# A minibinder against a DUF1749 protein from Pleosporineae

A tryptophan lies among the aliphatic side chains of this site on a DUF1749-domain-containing protein from Pleosporineae. The starting 75-residue minibinder laid a helix against it and paired its third strand with a neighbouring target strand. All structures and binding outcomes described here came from computational prediction, and none were measured.

Target sequence: MAHPGTAHKYSEKLIAFEHAGTHSSNNKDTPNTLLWIGGLGDGLLTVQYPSTIAQSLSPNWAIAEVLLSSSYKGWGTSSLAKDARELAQCVEYFRNLRPRKMIVLMGHSTGCQDIMEYLVGAGHDTRPLINAAILQGGVSDREAWTFLLDSEEEKQSCAAVLAEAERLIASGKSLEVVPRTNNIVQKELGAPISAYRTHSLLAKDGDDDYFSTDLEDATLRPRIRLCMGARINGRY

Starting binder: DERIFDPEPEVISGDDDDDDRSVSIDEFRFDNGIIIYIVTRDISPKGVRFIVTIKIIVRDDNPDIRDLIPALIRI

In silico complex, binder last:
């Protein structure tokens, strides 16, 4: 199916695809813009509902799907920190080159981790301000595997992959891809996964670990405070 | 394309005859001007429970943000 819209090149190699919607027939006002971020394995048009939202939005809103270098099969060798830097470039584009009245980030599934990184991760105080954040179905990467892996053998395979990743990190080889032979995560998602990203996704307190139910209050409280502070990146 | 970490749908097994698809919108206002909307949509088919939750964190009270909610509940 063809999806009418506008491709915005927000960096040298990356676009945001803005769906045509109710706003596109009215060129009198600059719209507010919802920037949509898919989960692991997602890319442009891999999830159906952003096009449905585009047809339902009031004329003063647009929705754009953001392509990241981590989109499709790129997620396993990237990081949330890199995603946050690319999202900052996208927000800069819609603030300065194609100015929008309000900018809202929306995360789908594991894309919610990108929003958390944007808001509370290292460098958050230097990133452009957004007006709101929408978290749709935020899910723990680490806990999701316990629902998918039914057998004790599968759980031990996952633990072994994490242990291998930790050994590689300890030896200064964090960017090396974990071997495929026992990597159930790589088998299920079909992407190469670095030792860093394996730890980030699977370890307690890994960099992706924003939504797990066993996180300590000492970890959660500063994140909540930054999200709920005086403003989402809005203070002088 | 296999989206294992896609939270939609959230599968809850049960013997539930609930055909109603309901939406609840909970609003939490804080003294610093932050508003959190929690939009919960129960889209459970017969015998399987699907619950979709959307959290909206708003820096300043703005009616344009509230205009998003009707579109979001159609997901």
């Amino acid at each position: 199916m063809a999806h009418p819209g506008t491709a915005h090149k927000y960096s040298e190699k990356l676009i945001a695809f803005e769906h045509a919607g109710t706003h596109s027939s009215n060129n009198k006002d600059t719209p507010n813009t919802l920037l949509w971020i898919g989960g692991l394995g997602d890319g442009l048009l891999t999830v159906q509902y952003p096009s449905t939202i585009a047809q339902s939005l009031s004329p003063n809103w647009a929705i754009a799907e953001v392509l990241l270098s981590s989109s499709y099969k790129g997620w396993g060798t990237s990081s949330l920190a890199k995603d946050a830097r690319e999202l900052a470039q996208c927000v800069e584009y819609f603030r300065n080159l194609r100015p929008r009245k309000m900018i809202v980030l929306m995360g789908h599934s594991t894309g919610c981790q990108d929003i958390m990184e944007y808001l509370v991760g290292a460098g958050h105080d230097t990133r452009p301000l957004i007006n709101a954040a929408i978290l749709q179905g935020g899910v723990s990467d680490r806990e999701a595997w316990t629902f998918l892996l039914d057998s004790e053998e599968e759980k031990q395979s996952c633990a072994a992959v994490l242990a291998e990743a930790e050994r590689l990190i300890a030896s200064g080889k964090s960017l090396e891809v974990v071997p495929r032979t026992n990597n159930i995560v790589q088998k299920e998602l079909g992407a190469p996964i670095s030792a860093y990203r394996t730890h980030s996704l699977l370890a307690k307190d890994g960099d992706d670990d924003y939504f797990s139910t066993d996180l300590e209050d000492a970890t959660l409280r500063p994140r909540i405070r930054l999200c709920m502070g005086a403003r989402i990146n809005g203070r002088y | 394309d296999e989206r294992i970490f896609d939270p939609e749908p959230e599968v809850i097994s049960g013997d539930d005859d609930d055909d109603d698809r309901s939406v609840s919108i909970d609003e939490f206002r804080f003294d610093n001007g932050i508003i959190i909307y929690i939009v919960t949509r129960d889209i459970s088919p017969k015998g399987v429970r699907f619950i979709v939750t959307i959290k909206i964190i708003v820096r300043d009270d703005n009616p344009d943000i509230r205009d998003l909610i009707p579109a979001l509940i159609r997901i």

Each variant was made from the best design so far and compared with it.

## The binder's helix and C-terminus

L68Y replaced a leucine in the binder's helix that rested against the target's tryptophan, W61. The predicted effect was negative. The variant could not be placed on the target with confidence, perhaps because tyrosine was too bulky or its hydroxyl too polar for this spot.

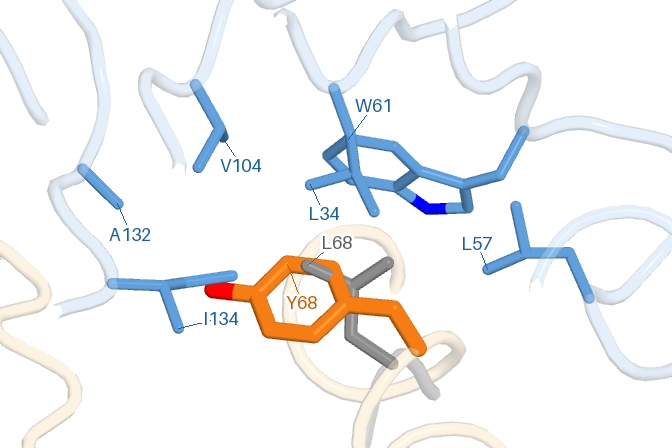
L68Y near target W61, L34 and L57, with the old side chain in gray, the new one in orange and target residues in blue. Throughout, dashed lines are the polar contacts of just the one model drawn; the text follows the consensus of the predictions, so the two can differ.

L68F put phenylalanine in place of the same leucine beside target W61. This was also a poorer predicted binder, with no reliable placement. Since phenylalanine lacks the hydroxyl, the size and rigid shape of the ring seemed the likelier problem in both variants.

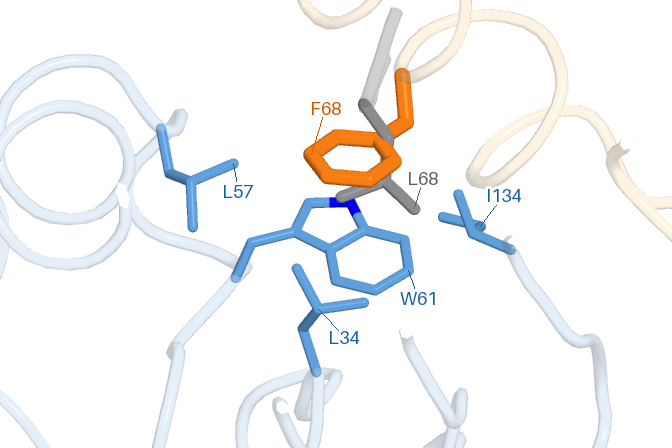
L68F with target L34, L57, W61 and I134.

One helical turn further on, L72P removed a leucine that lay against target M106 and I134. The modelled interface deteriorated, leaving the binding arrangement uncertain. Proline has no backbone NH to donate to a helix and reaches less far than leucine, so both the helix and its packing may have suffered.

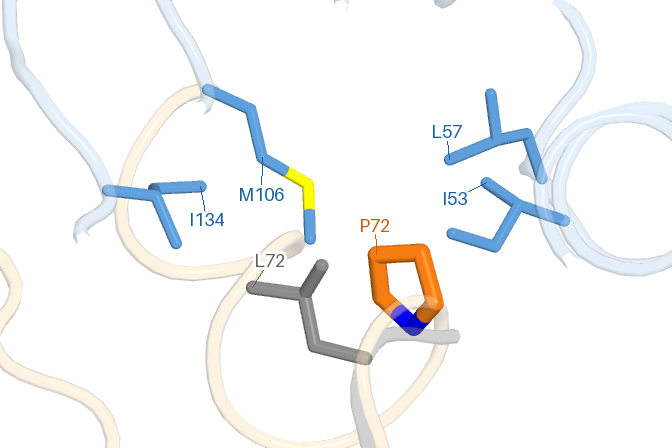
L72P among target I53, L57, M106 and I134.

I75E changed the binder's C-terminal isoleucine, which touched target Y49 and I53. Its predicted effect was negative, and no dependable complex emerged. A carboxylate is costly to strip of water, which probably made it a poor partner for this hydrophobic patch.

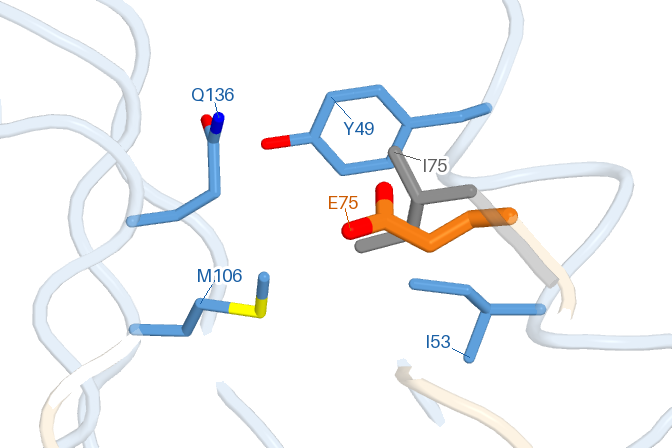
I75E beside target Y49, I53, M106 and Q136.

## The paired strand and nearby loops

K55V, I57F and D64N were made together. Binder K55 and I57 formed backbone hydrogen bonds with target L135 and A133 respectively, and I57 also touched I232. Binder D64 hydrogen-bonded to target N32, N60 and W61, lay against W61 and M102, and formed a salt bridge with K101. The variant was about an equal predicted binder.

In a shifted pose, the strand pairing held, F57 met target A133, L135 and C227, and binder I65 reached target A132. The neutral N64 lost the salt bridge and the bond to target N32. Gains and losses may have cancelled, but the substitutions could not be judged separately.

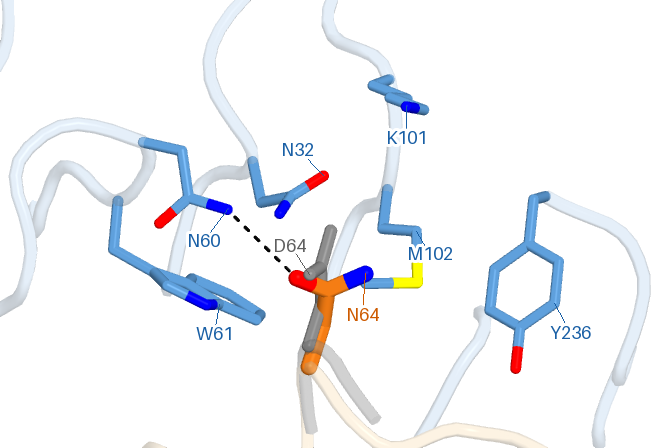
D64N with target N32, N60, W61, K101 and M102.

R3Y replaced an arginine near the binder's N-terminus that only grazed target D42 and T46. The predicted effect was neutral. The pose moved and the tyrosine found no lasting partner, suggesting that this position contributed little.

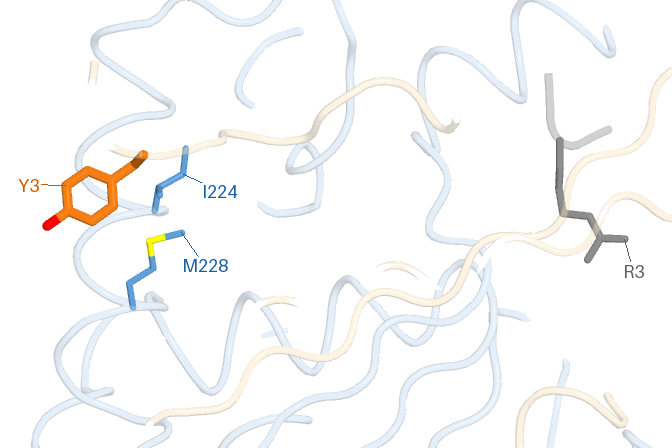
R3Y near target I224 and M228, with the old binder laid onto the new pose.

I57K put lysine in place of the strand isoleucine that paired with target A133 and touched I232. The result was a poorer predicted binder. Its position on the target was unresolved. Phenylalanine had been accommodated here alongside other substitutions, so the likely difficulty was a charge in nonpolar surroundings.

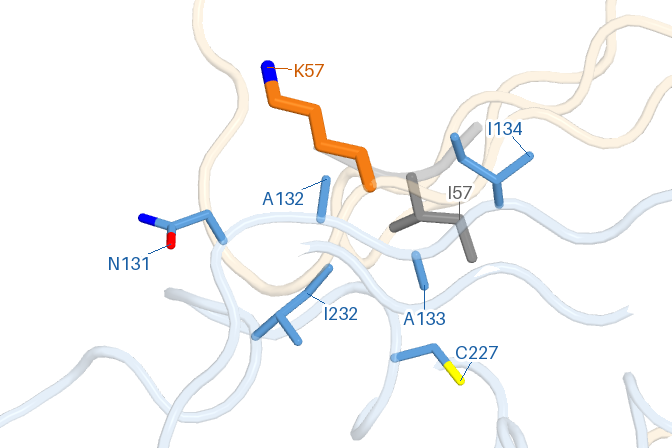
I57K, laid onto the earlier design's pose, with target A133, I134, C227 and I232.

The next variant combined I34L, I57V and R59D. Binder I34 touched target M228, I57 held the contacts just described, and R59 paired its backbone with target N131 and touched G234. Overall, the modelled interface neither improved nor deteriorated appreciably.

The binder shifted, bringing L34 against target I224. V57 kept its backbone bond, while D59 only brushed target N131, M228 and G229. Binder F30 and N32 both lost their hold on target M228. These losses did not explain the level outcome, though valine's retention of the pairing fitted a preference for nonpolar residues at 57.

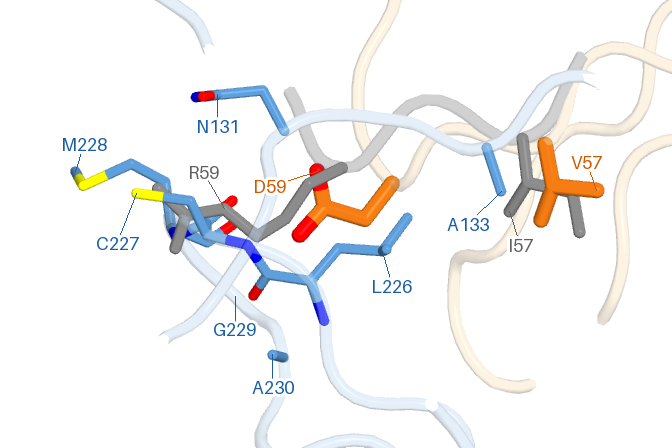
R59D and I57V with target N131, A133, C227, M228 and G229.

K55I was made alone, at the lysine whose backbone paired with target L135. The predicted effect was positive, and the variant became the best design so far. The pose shifted, but isoleucine made the same backbone bond, so the contacts gave no clear explanation. Beta-branched residues favor strands, and isoleucine may have steadied this one. Valine is also beta-branched, but any benefit from it could have been masked by its accompanying substitutions.

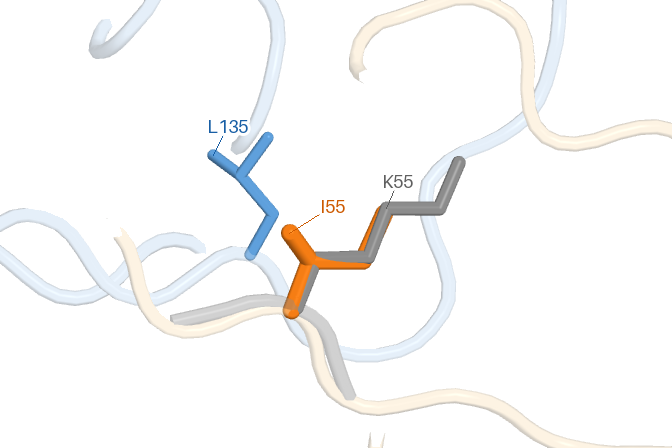
K55I opposite target L135.

## The strand-to-helix loop and the helix's polar contacts

On the K55I background, N62Y replaced a binder loop asparagine that touched target M102. The modelled interface deteriorated. Tyrosine still met M102, but the pose changed and binder D64 lost its salt bridge to target K101. The larger ring may have displaced the start of the helix without adding useful contact.

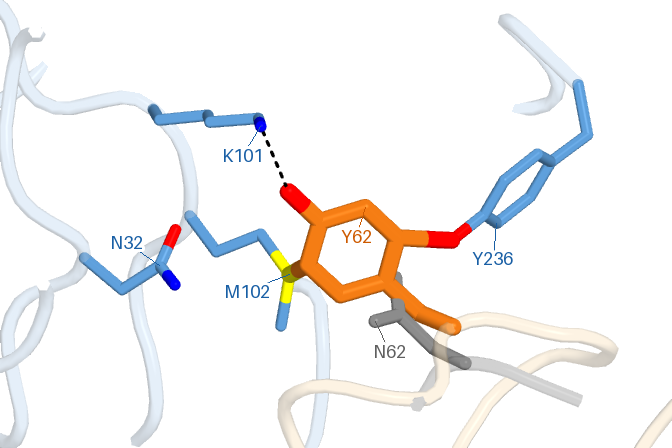
N62Y with target N32, K101, M102 and Y236.

R74V removed an arginine in the binder's helix that hydrogen-bonded to target S56. Predicted binding stayed about level. With the pose adjusted, valine touched target T52 and binder A71 reached target L57, so new packing plausibly offset the lost bond.

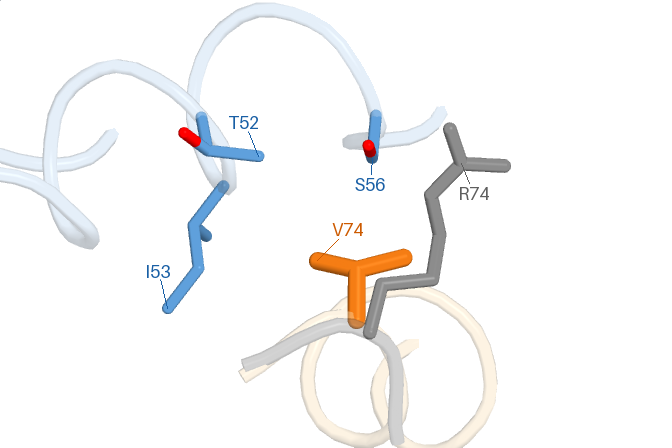
R74V beside target T52, I53 and S56.

R59Y changed the arginine just past the paired strand, which in the best design so far only skimmed target N131, A230 and R231. This variant was a far better predicted binder and was carried forward.

In the new pose, tyrosine lay against target L119, N131 and A132, paired its backbone with N131 and hydrogen-bonded to the backbone of C227. Binder D60 also bonded to target N131, and binder I36 met target M228. Binder V58 lost contact with target A132, and the salt bridge from binder D64 to target K101 disappeared. A ring with a polar tip probably anchored the strand's end, supplying packing that the loosely placed arginine and aspartate had lacked.

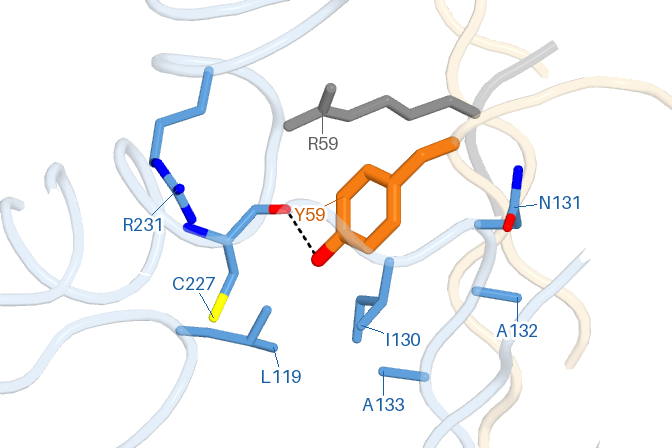
R59Y among target L119, N131, A132 and C227.

In the design carrying K55I and R59Y, D64E lengthened an aspartate that hydrogen-bonded to target N32 and lay against W61, bonding to it through the backbone. The predicted effect was negligible. Glutamate restored the salt bridge to target K101 and added a bond to N60, but both it and binder I65 ceased to rest against W61. Polar gains may have balanced the lost packing.

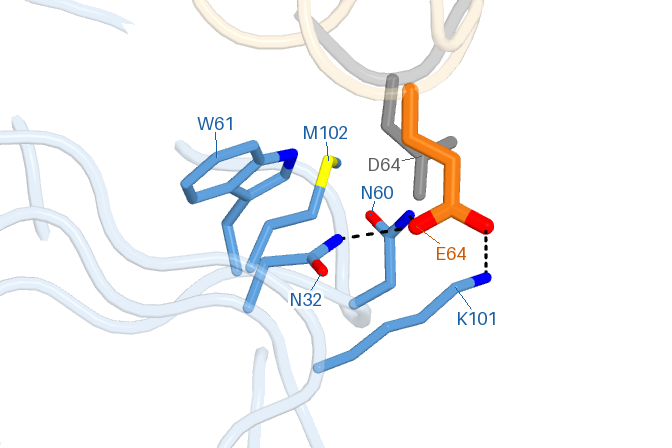
D64E with target N32, N60, W61 and K101.

## Outlying positions and the strand and helix together

D19R reversed the charge of a binder loop residue that had no persistent target contact. The modelled interface was about as good as before. Arginine also stayed clear of the target, which probably explained the indifference, although binder I65 lost its contact with target W61.

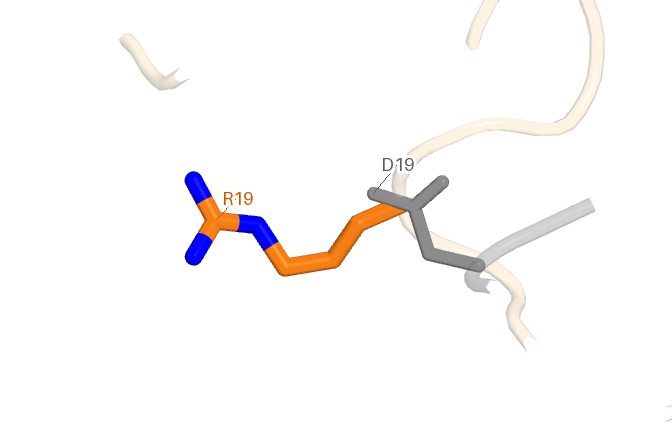
D19R, with no target residue close enough to be drawn.

I54M, D64E and D67E were introduced together. Binder I54 touched target Q136, D64 engaged target N32 and W61, and D67 had no regular partner. The modelled interface improved, making this the best design so far.

Methionine spanned target I134 and Q136, while binder L72 lost contact with I134. E64 formed the salt bridge to target K101, and E67 hydrogen-bonded to target S58 and N60. Longer, flexible side chains seemed to reach partners that shorter ones had missed. D64E alone had changed little, so I54M, D67E or some combination of the three was probably responsible.

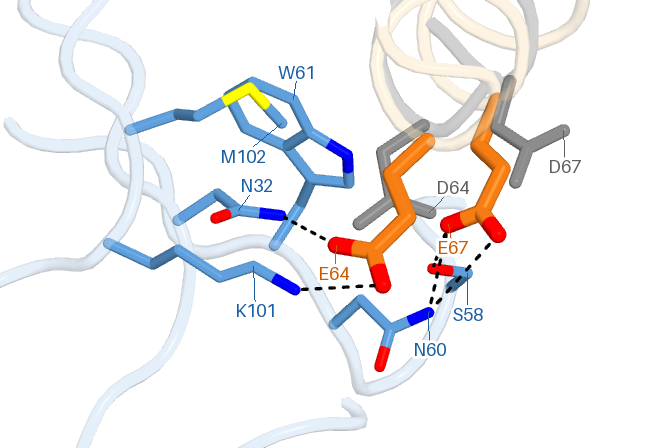
D64E and D67E with target N32, S58, N60, W61 and K101.

I38T replaced an isoleucine in the binder's second strand that had no stable contact with the target. Its predicted effect was neutral, and it was not kept. Threonine likewise stayed off the target and, being beta-branched, probably preserved the strand. Elsewhere, binder I75 gained contact with target Q136.

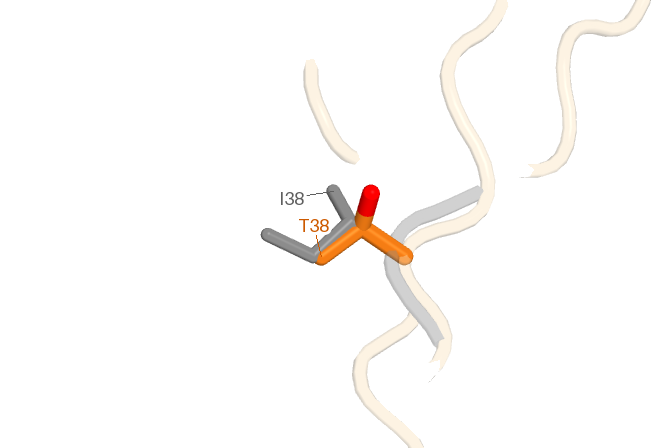
I38T, with no target residue within drawing range.

## The resulting interface

The best design overall carried I54M, K55I, R59Y, D64E and D67E. It was a far better predicted binder than the start, and its interface was modelled with confidence.

Final binder: DERIFDPEPEVISGDDDDDDRSVSIDEFRFDNGIIIYIVTRDISPKGVRFIVTMIIIVYDDNPEIRELIPALIRI

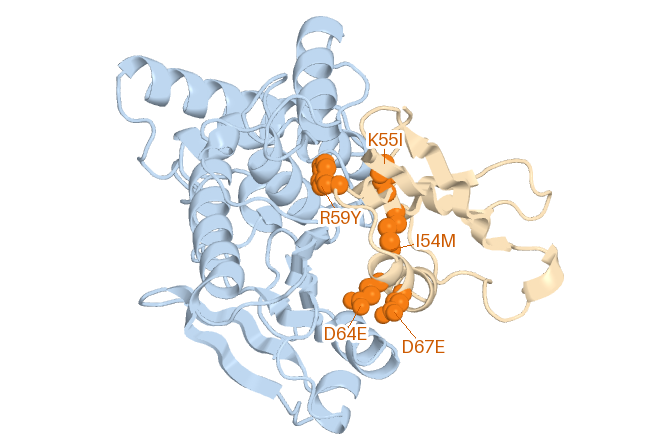
The whole final complex, with the target in pale blue, the binder in pale orange and side chains that differ from the start as orange spheres.

The predictions favored a binder strand, positions 53 to 57, paired backbone to backbone with target G137, L135 and A133. Isoleucine suited position 55, and nonpolar residues suited 57. The largest predicted gain came from tyrosine at 59, packing against target L119 and bonding to the backbone of C227. Beside it, binder F30, I34 and I36 covered target M228.

Along the helix, the predictions favored aliphatic side chains: binder L68 against target W61 and V104, L72 against M106, and I75 against Y49 and I53. Glutamates at binder 64 and 67 reached the polar rim of target N32, S58, N60 and K101, though their advantage appeared only together with methionine at 54. The choices to avoid, by these predictions, were aromatic rings at binder 68, tyrosine at 62, proline at 72, lysine at 57 and glutamate at 75.